Client: The target is a histidine kinase from Rhizobium, possibly just one domain of it, and the site is a mostly helical surface. My binder is an antibody Fv.

Target: MRQKTLQSTSAPEADTVTDRLVIASRYSECLRRLSRTAERVRHADLATVLMEVARCIDRMRDDIAVNDDGTEVLRRAARLIGTVERLVDREAKTSFLH

Starting design: VH: EVQLVQSGAEVKKPGASVKVSCKASGYTFTDYFMHWVRQAPGQGLEWIGGINPDSGFTKYRRKFQGRVTMTADTSTSTVYMELSSLRSEDTAVYYCTRNIPLGLFLYLGYWGQGTLVTVSS VL: DVQVTQSPSSLSASVGDRVTITCRSSQSLISIYIYDFLSWYLHKPGKAPQLLIYGASTRASGVPDRFSGSGSGTDFTLTISSLQPEDFATYYCLQGFLFTGTFGQGTKVEIK

Predicted structure:
Amino acid sequence: MRQKTLQSTSAPEADTVTDRLVIASRYSECLRRLSRTAERVRHADLATVLMEVARCIDRMRDDIAVNDDGTEVLRRAARLIGTVERLVDREAKTSFLH
Amino acid sequence: EVQLVQSGAEVKKPGASVKVSCKASGYTFTDYFMHWVRQAPGQGLEWIGGINPDSGFTKYRRKFQGRVTMTADTSTSTVYMELSSLRSEDTAVYYCTRNIPLGLFLYLGYWGQGTLVTVSS
Amino acid sequence: DVQVTQSPSSLSASVGDRVTITCRSSQSLISIYIYDFLSWYLHKPGKAPQLLIYGASTRASGVPDRFSGSGSGTDFTLTISSLQPEDFATYYCLQGFLFTGTFGQGTKVEIK
Repeated sequence: MRQKTLQSTSAPEADTVTDRLVIASRYSECLRRLSRTAERVRHADLATVLMEVARCIDRMRDDIAVNDDGTEVLRRAARLIGTVERLVDREAKTSFLH
Repeated sequence: EVQLVQSGAEVKKPGASVKVSCKASGYTFTDYFMHWVRQAPGQGLEWIGGINPDSGFTKYRRKFQGRVTMTADTSTSTVYMELSSLRSEDTAVYYCTRNIPLGLFLYLGYWGQGTLVTVSS
Repeated sequence: DVQVTQSPSSLSASVGDRVTITCRSSQSLISIYIYDFLSWYLHKPGKAPQLLIYGASTRASGVPDRFSGSGSGTDFTLTISSLQPEDFATYYCLQGFLFTGTFGQGTKVEIK
């Protein structure tokens, strides 16, 4: 099925929509995993926040896919994931060695 | 279209509590966080906290932790902010404000009209 | 925990002037990693604040293109390329951190 648009830059192509849906689901799953790890290293506040971000991405998944601003949401989520991975992995490794 | 309508002005004595309401319309209430921001006379804007009406998740600025409670009533599309142990420094205009669309983070695009809370002896 | 400082606290300028306002956040571990959550607001007496810029550099709907935002890390700038009479207001940055945020102390722009 092909979408016809009236020369609008706000309506992304079907491939872009599919890619955003997949990425949003992956980022939500990553955030949930990081939330569980944060809980294990006794960062309960961070764990709660990460779970809520994952929940928000799930809720807005379709909106992320179809809006031009959705790419920016996913980029910021990716940055959050990378930052938290480095922090949580450091804490988990330190706790294990001590 | 999006409207946030707040309850009326309040006058309170030190030590009392105040509960300000914010009724939302023109959008799906549970899809967006609601935040509260205040401005004391001659002062700047101050973020107080926020609530996700869908889950009940809340975060408060540290200085208000223990004195502020935010709740949401999905049946009336209304958010409440209750501030206890009031002091004269709590005299301010209180705003409810909502995120912009796709605002995963704190981007406050819609604002209520403000509620003046006066704390005096 | 995070401190946010705006500069200057106030300024006077003429219509047509280029105005710049800066916003700087104190260092914290979490803020260093997620500093792109900055927004700018305009506030006039008797009115609710108005969102101008989000994501450090994206103009909100309906905001004139004379307003622009830039910066990254802990340092951000709002620029008004040609000040208009309606731009007399107090301007605030908001530094957000995972559902929380801190406003700068504000910059009052007065038109000569």

Consultant: Every structure and binding effect here is a computer prediction, not a measurement. Binder residues carry HC or LC for heavy or light chain, and unprefixed residues are the target's. Numbering is sequential along each chain.

Client: What does HC Y107Q/LC L98V do?

Consultant: It is computed to be about neutral, so the starting design remains the baseline. HC Y107 only grazes R76, and glutamine makes no steady contact. LC L98 rests against V49 and L80, while the shorter valine just brushes them and V53. Neither original contact seems essential.

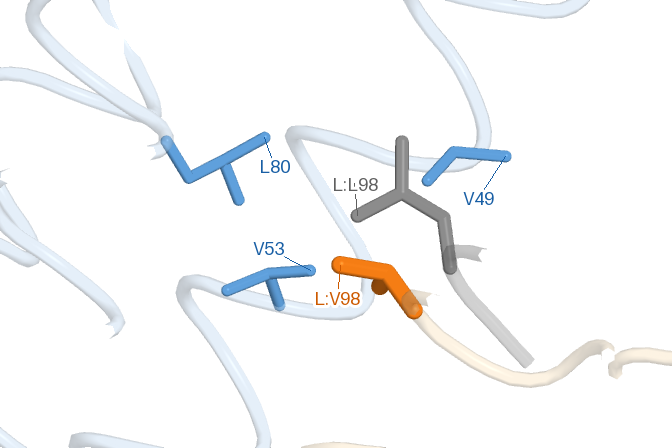
LC L98V near V49, V53 and L80, with the old side chain gray, the new one orange and target residues blue. Only one of the repeated predictions is pictured each time, with dashes for its possible hydrogen bonds; the description keeps to bonds found in a majority of the models.

Client: How about HC S55M/LC F37W?

Consultant: That is computed to be strongly unfavorable, with no reliable binding pose. HC S55 hydrogen-bonds to E52 and lies against R55, and LC F37 leans on R76. Methionine lacks serine's hydroxyl and tryptophan needs more room, so either could be responsible.

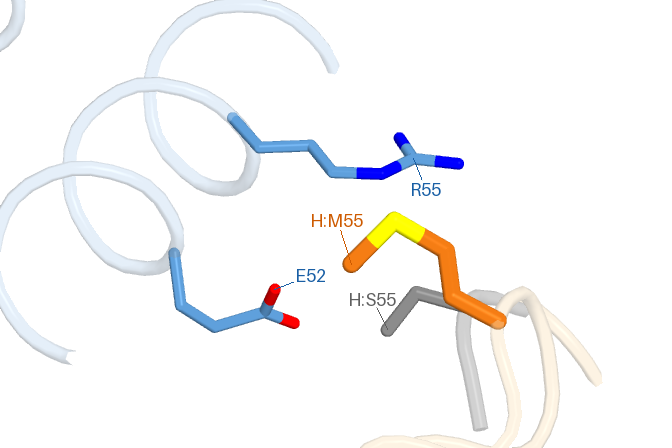
HC S55M laid onto the earlier design's pose, beside E52 and R55.

Client: And HC L102Y/LC F37H/LC F99Q?

Consultant: This candidate is computed to be very unfavorable and cannot be placed with confidence. In the baseline, HC L102 nestles among M60, D63, I64 and D69, LC F37 meets R76, and LC F99 covers V49, E52 and V53. All three replacements add polarity, which may spoil that packing.

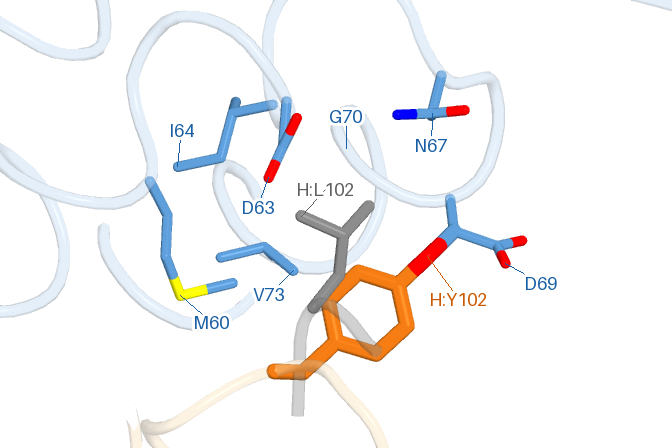
HC L102Y among M60, D63, I64 and D69.

Client: What happens with HC F105Q/LC D36Q?

Consultant: The pair is computed to be strongly unfavorable, leaving the pose uncertain. HC F105 lies against R76, while LC D36 makes a backbone hydrogen bond with R76 and a salt bridge with R79. The glutamines remove a ring and a negative charge, both plausible partners for these arginines.

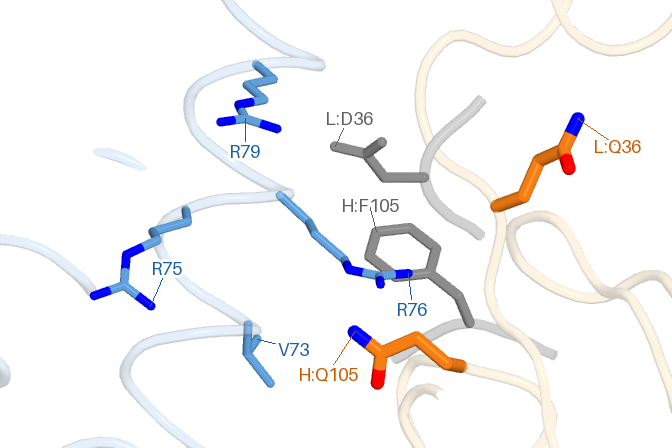
LC D36Q and HC F105Q with V73, R75, R76 and R79.

Client: What about HC F33Y/LC F99M?

Consultant: Together they are computed to be highly unfavorable, and no dependable complex emerges. HC F33 sits against E52 and C56, and LC F99 reaches the same stretch of helix. The added hydroxyl may fit poorly, or flexible methionine may be a poor substitute for a flat ring.

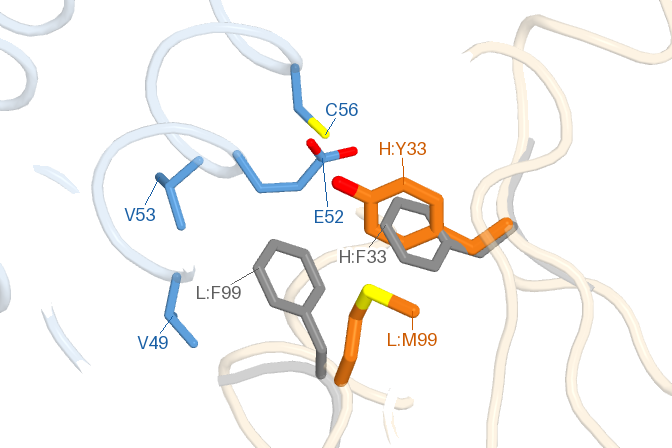
HC F33Y and LC F99M overlaid on the earlier pose, with V49, E52, V53 and C56.

Client: How does HC F29L/HC F57E/LC Y33Q fare?

Consultant: It is computed to be very unfavorable, without a trustworthy pose. HC F29 has no steady target contact, but HC F57 covers T48 and E52, and LC Y33 rests on T83. Glutamate at HC 57 could both lose packing and repel E52, though the three effects cannot be separated.

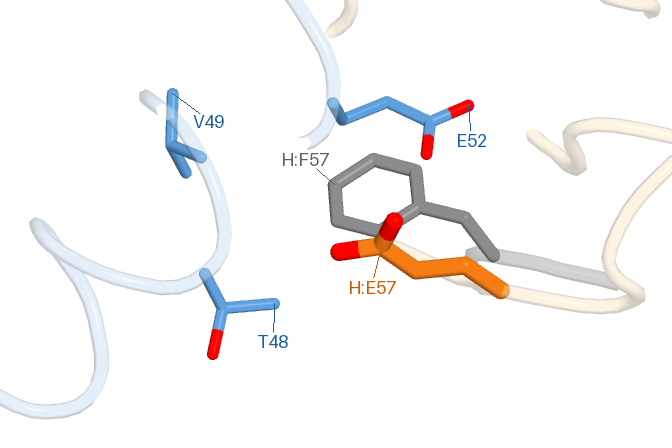
HC F57E placed on the earlier pose, near T48, V49 and E52.

Client: And HC N52Q/LC I30Y/LC Y35E?

Consultant: This combination is computed to be favorable and becomes the baseline. HC N52 hydrogen-bonds to the target's E52, whereas the longer glutamine lies against E52 and R59 and hydrogen-bonds to R59. LC 30 has no steady contact before or after, and LC 35 only grazes R79 either way.

Elsewhere, HC F57 gains packing with V49, while HC D31 loses its salt bridge to R59, HC D54 its packing with R59, and HC F33 its packing with C56. Glutamine's reach or the new acid near R79 may help, but neither is isolated.

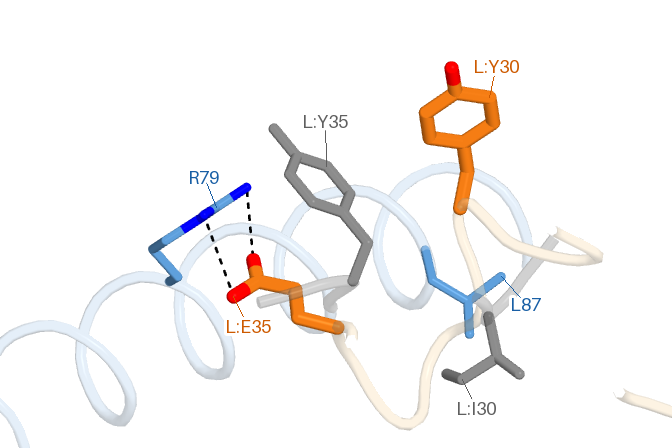
LC Y35E and LC I30Y with R79 and L87.

Client: What does HC F57E/HC L102G/HC L106N do from there?

Consultant: Its effect is computed to be strongly unfavorable, and the pose is unresolved. HC F57 now spans T48, V49 and E52, HC L102 meets D63, I64, N67 and D69, and HC L106 has no steady contact. Glycine removes a packing side chain and may loosen the loop, while glutamate again risks repelling E52.

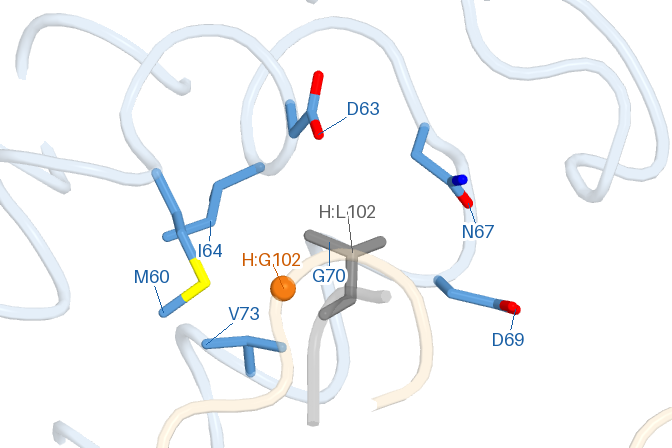
HC L102G beside D63, I64, N67 and D69.

Client: How about LC E35Q/LC F99W?

Consultant: These changes are computed to be very unfavorable, with no reliable placement. LC E35 only brushes R79, while LC F99 fits against V49, E52, V53 and C56. Tryptophan may be too large there, although losing the negative charge could also matter.

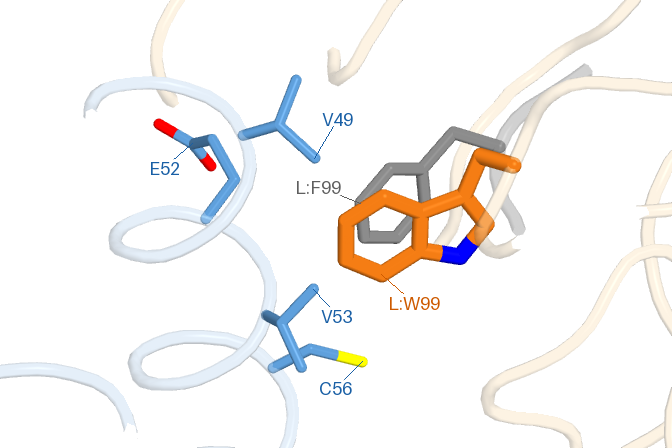
LC F99W with V49, E52, V53 and C56.

Client: And HC F57N/HC L102F?

Consultant: That candidate is computed to be highly unfavorable, and its binding mode is unclear. Asparagine probably cannot cover T48, V49 and E52 as the HC F57 ring does. Phenylalanine at HC 102 may crowd the space that leucine fills beside D63 and I64.

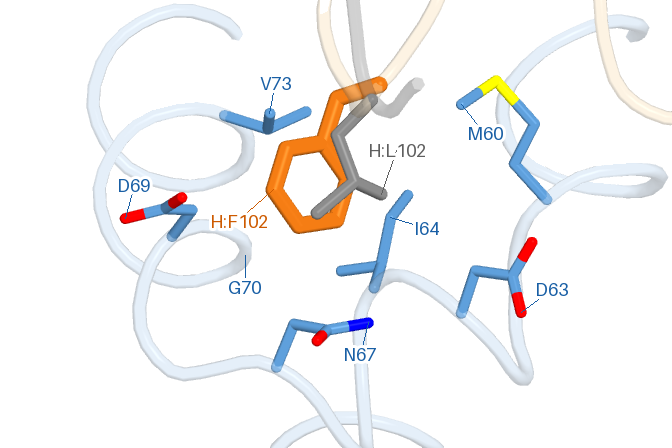
HC L102F near M60, D63, I64 and D69.

Client: What comes of LC D36S/LC Y54R?

Consultant: The pair is computed to be favorable, and both changes join the baseline. By now LC D36 has no steady target contact, and serine makes none either. LC Y54, a framework residue, only grazes D69, whereas arginine forms a salt bridge with it. LC E35 also gains a salt bridge to R76, while HC L104 loses packing with C56 and HC Y107 loses a hydrogen bond to R76. The new charge pairs plausibly outweigh those losses.

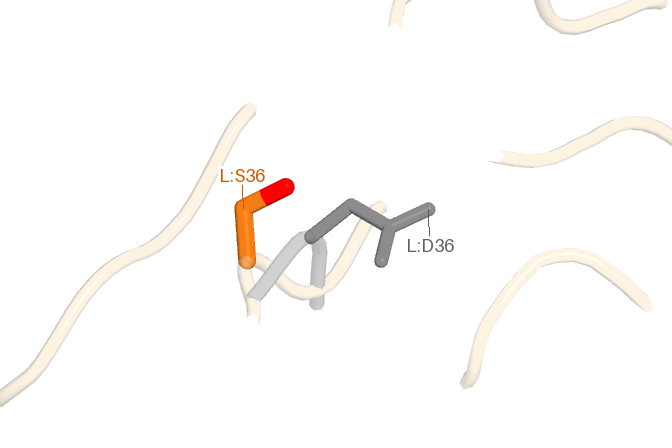
LC D36S, with no target residue close enough to be drawn.

Client: What about HC S55W/HC L104I?

Consultant: It is computed to be strongly unfavorable, yielding no credible pose. Tryptophan removes the HC S55 hydroxyl that can bond to E52 and adds bulk beside R55. HC L104 touches V53, C56 and M60 only lightly here, but isoleucine branches closer to the backbone and might distort the loop.

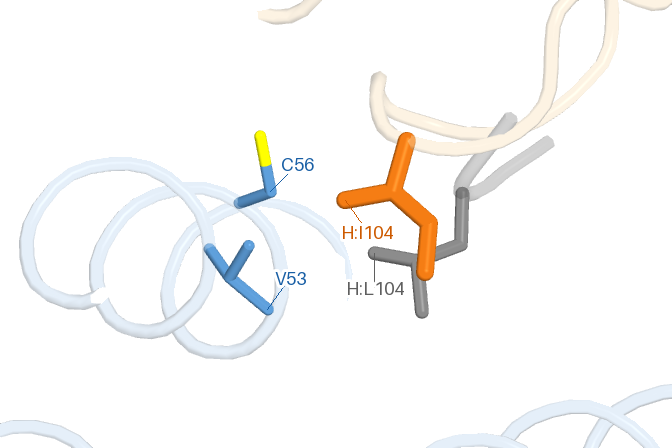
HC L104I superimposed on the earlier pose, beside V53 and C56.

Client: And HC K59I/LC I34T?

Consultant: This one is computed to be very unfavorable, with its placement in doubt. HC K59 just skims V49, while LC I34 makes a hydrophobic contact with L80. The smaller, polar threonine may weaken that contact, and the contacts say little about the lysine's role.

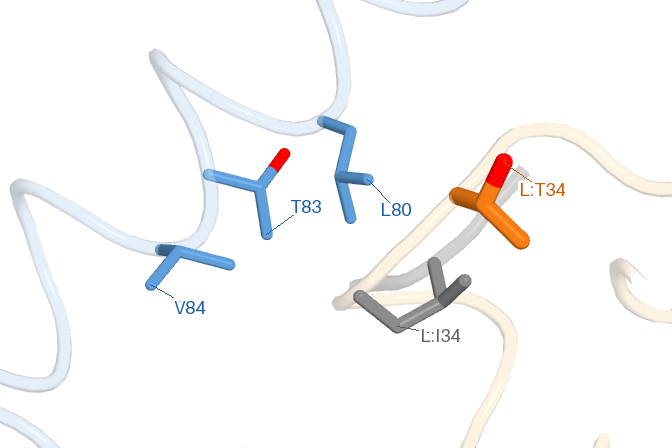
LC I34T near L80, T83 and V84.

Client: How does HC Q52L/LC G55Q turn out?

Consultant: The combination is computed to be strongly unfavorable and lacks a dependable pose. Leucine's side chain cannot reproduce the hydrogen bond from HC Q52 to R59. LC G55 has no steady target contact, so any harm there might come from crowding or backbone strain.

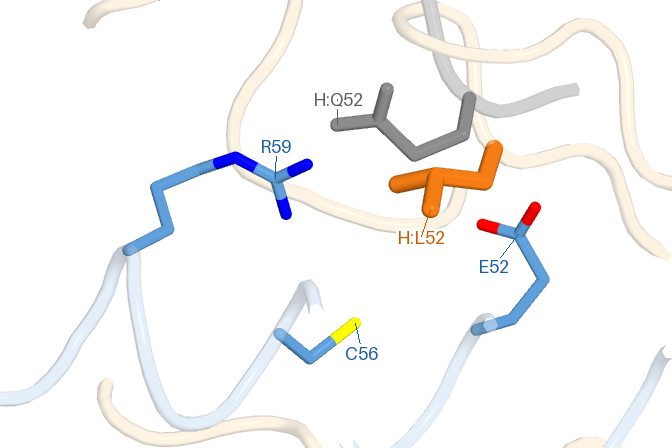
HC Q52L with the target's E52, C56 and R59.

Client: What does HC D54E/LC E35Q do?

Consultant: It is computed to be unfavorable, so the baseline stands. HC 54 keeps its salt bridge to R59 with either acid. In this baseline LC E35 forms salt bridges with R75, R76 and R79, whereas glutamine merely rests against R76 and R79. The lost charge is the likelier cause.

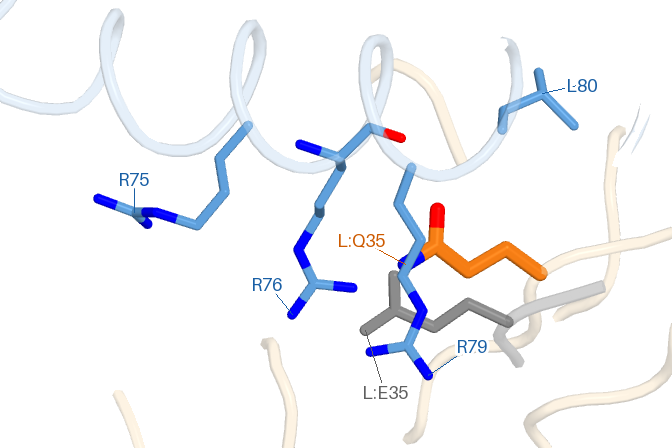
LC E35Q beside R75, R76, R79 and L80.

Client: How about HC Y32H/LC Y33K?

Consultant: This candidate is computed to be favorable and takes over as the baseline. HC Y32 grazes D63, and histidine has no steady contact. LC Y33 makes a backbone hydrogen bond with T83, which lysine only brushes. Meanwhile LC I32 gains packing against L87. A small loop adjustment may help, but the contacts do not fully explain the gain.

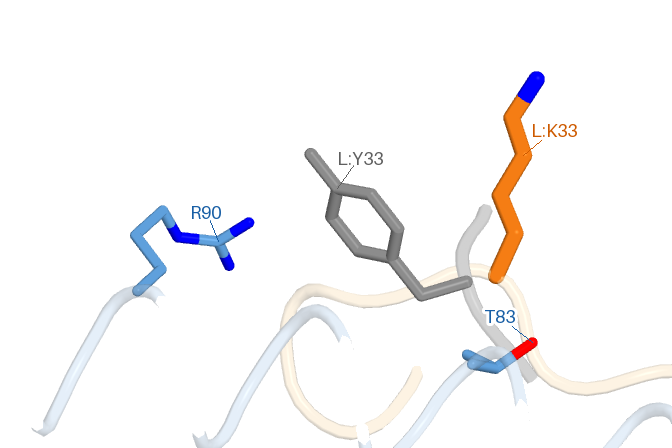
LC Y33K with T83 and R90.

Client: And HC F57N/HC L102M?

Consultant: Those are computed to be highly unfavorable, with no reliable complex. The HC F57 ring over T48, V49 and E52 is lost again. Methionine keeps HC 102 hydrophobic but may fit M60, D63, I64 and D69 less well than branched leucine. Its share of the loss is unknown.

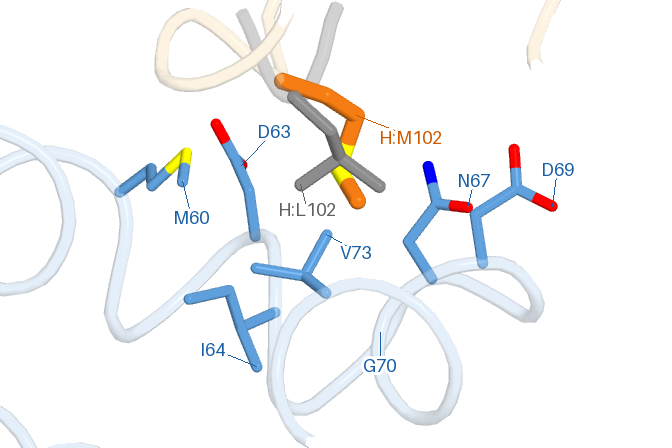
HC L102M among M60, D63, I64 and D69.

Client: What about HC F57N/LC Y30N/LC R54S?

Consultant: The set is computed to be strongly unfavorable, with an uncertain pose, and is not kept. Besides removing the HC F57 ring, it shortens LC Y30, which now skims D45 and V49, and takes away the LC R54 charge that pairs with D69. Lost packing and lost charge pairing could both contribute.

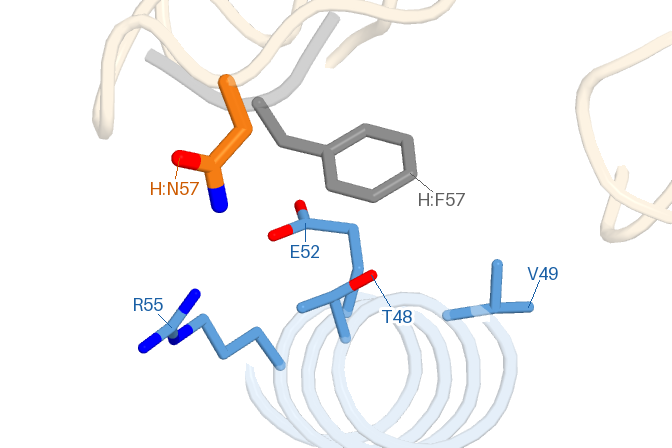
HC F57N laid onto the earlier pose, with T48, V49, E52 and R55.

Client: Which design is best overall?

Consultant: The one carrying HC Y32H/HC N52Q and LC I30Y/LC Y33K/LC Y35E/LC D36S/LC Y54R. It is computed to be far more favorable than the start, with a confidently predicted interface.

Its sequence: VH: EVQLVQSGAEVKKPGASVKVSCKASGYTFTDHFMHWVRQAPGQGLEWIGGIQPDSGFTKYRRKFQGRVTMTADTSTSTVYMELSSLRSEDTAVYYCTRNIPLGLFLYLGYWGQGTLVTVSS VL: DVQVTQSPSSLSASVGDRVTITCRSSQSLYSIKIESFLSWYLHKPGKAPQLLIRGASTRASGVPDRFSGSGSGTDFTLTISSLQPEDFATYYCLQGFLFTGTFGQGTKVEIK

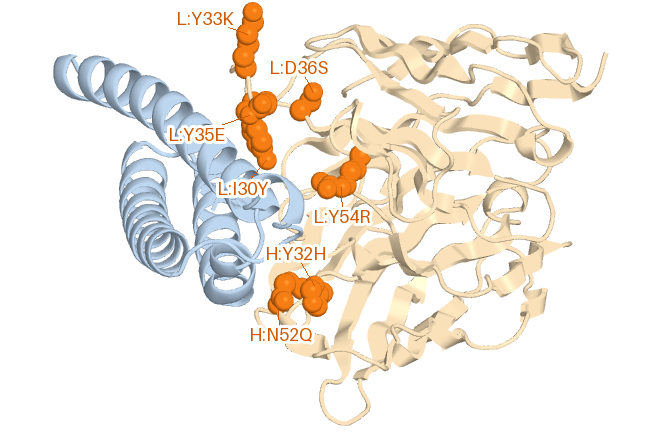
The whole final complex, with the target pale blue, the binder pale orange and side chains that differ from the start as orange spheres.

Client: So what does this target want from a binder?

Consultant: The predictions favor hydrophobic packing bordered by matched charges. Phenylalanines at HC 33, HC 57 and LC 99 cover the helical face from T48 to C56. HC L102 fits beside M60 and I64, HC L104 meets V53, C56 and V73, the HC F105 and LC F37 rings lie against R76, and LC I32 reaches T83 and L87.

Around that packing, they favor an acid at LC 35 for R76 and R79, arginine at LC 54 for D69, glutamine at HC 52 and an acid at HC 54 for R59, and a small hydrogen-bonding serine at HC 55 for E52. HC 107 and LC 98 appear more tolerant.

Because the changes come in groups, these preferences are inferences. Still, the predictions argue against replacing the contacting phenylalanines, even with other aromatics, reshaping the leucines at HC 102 and HC 104, adding bulk at HC 55, or neutralizing LC E35 or LC R54.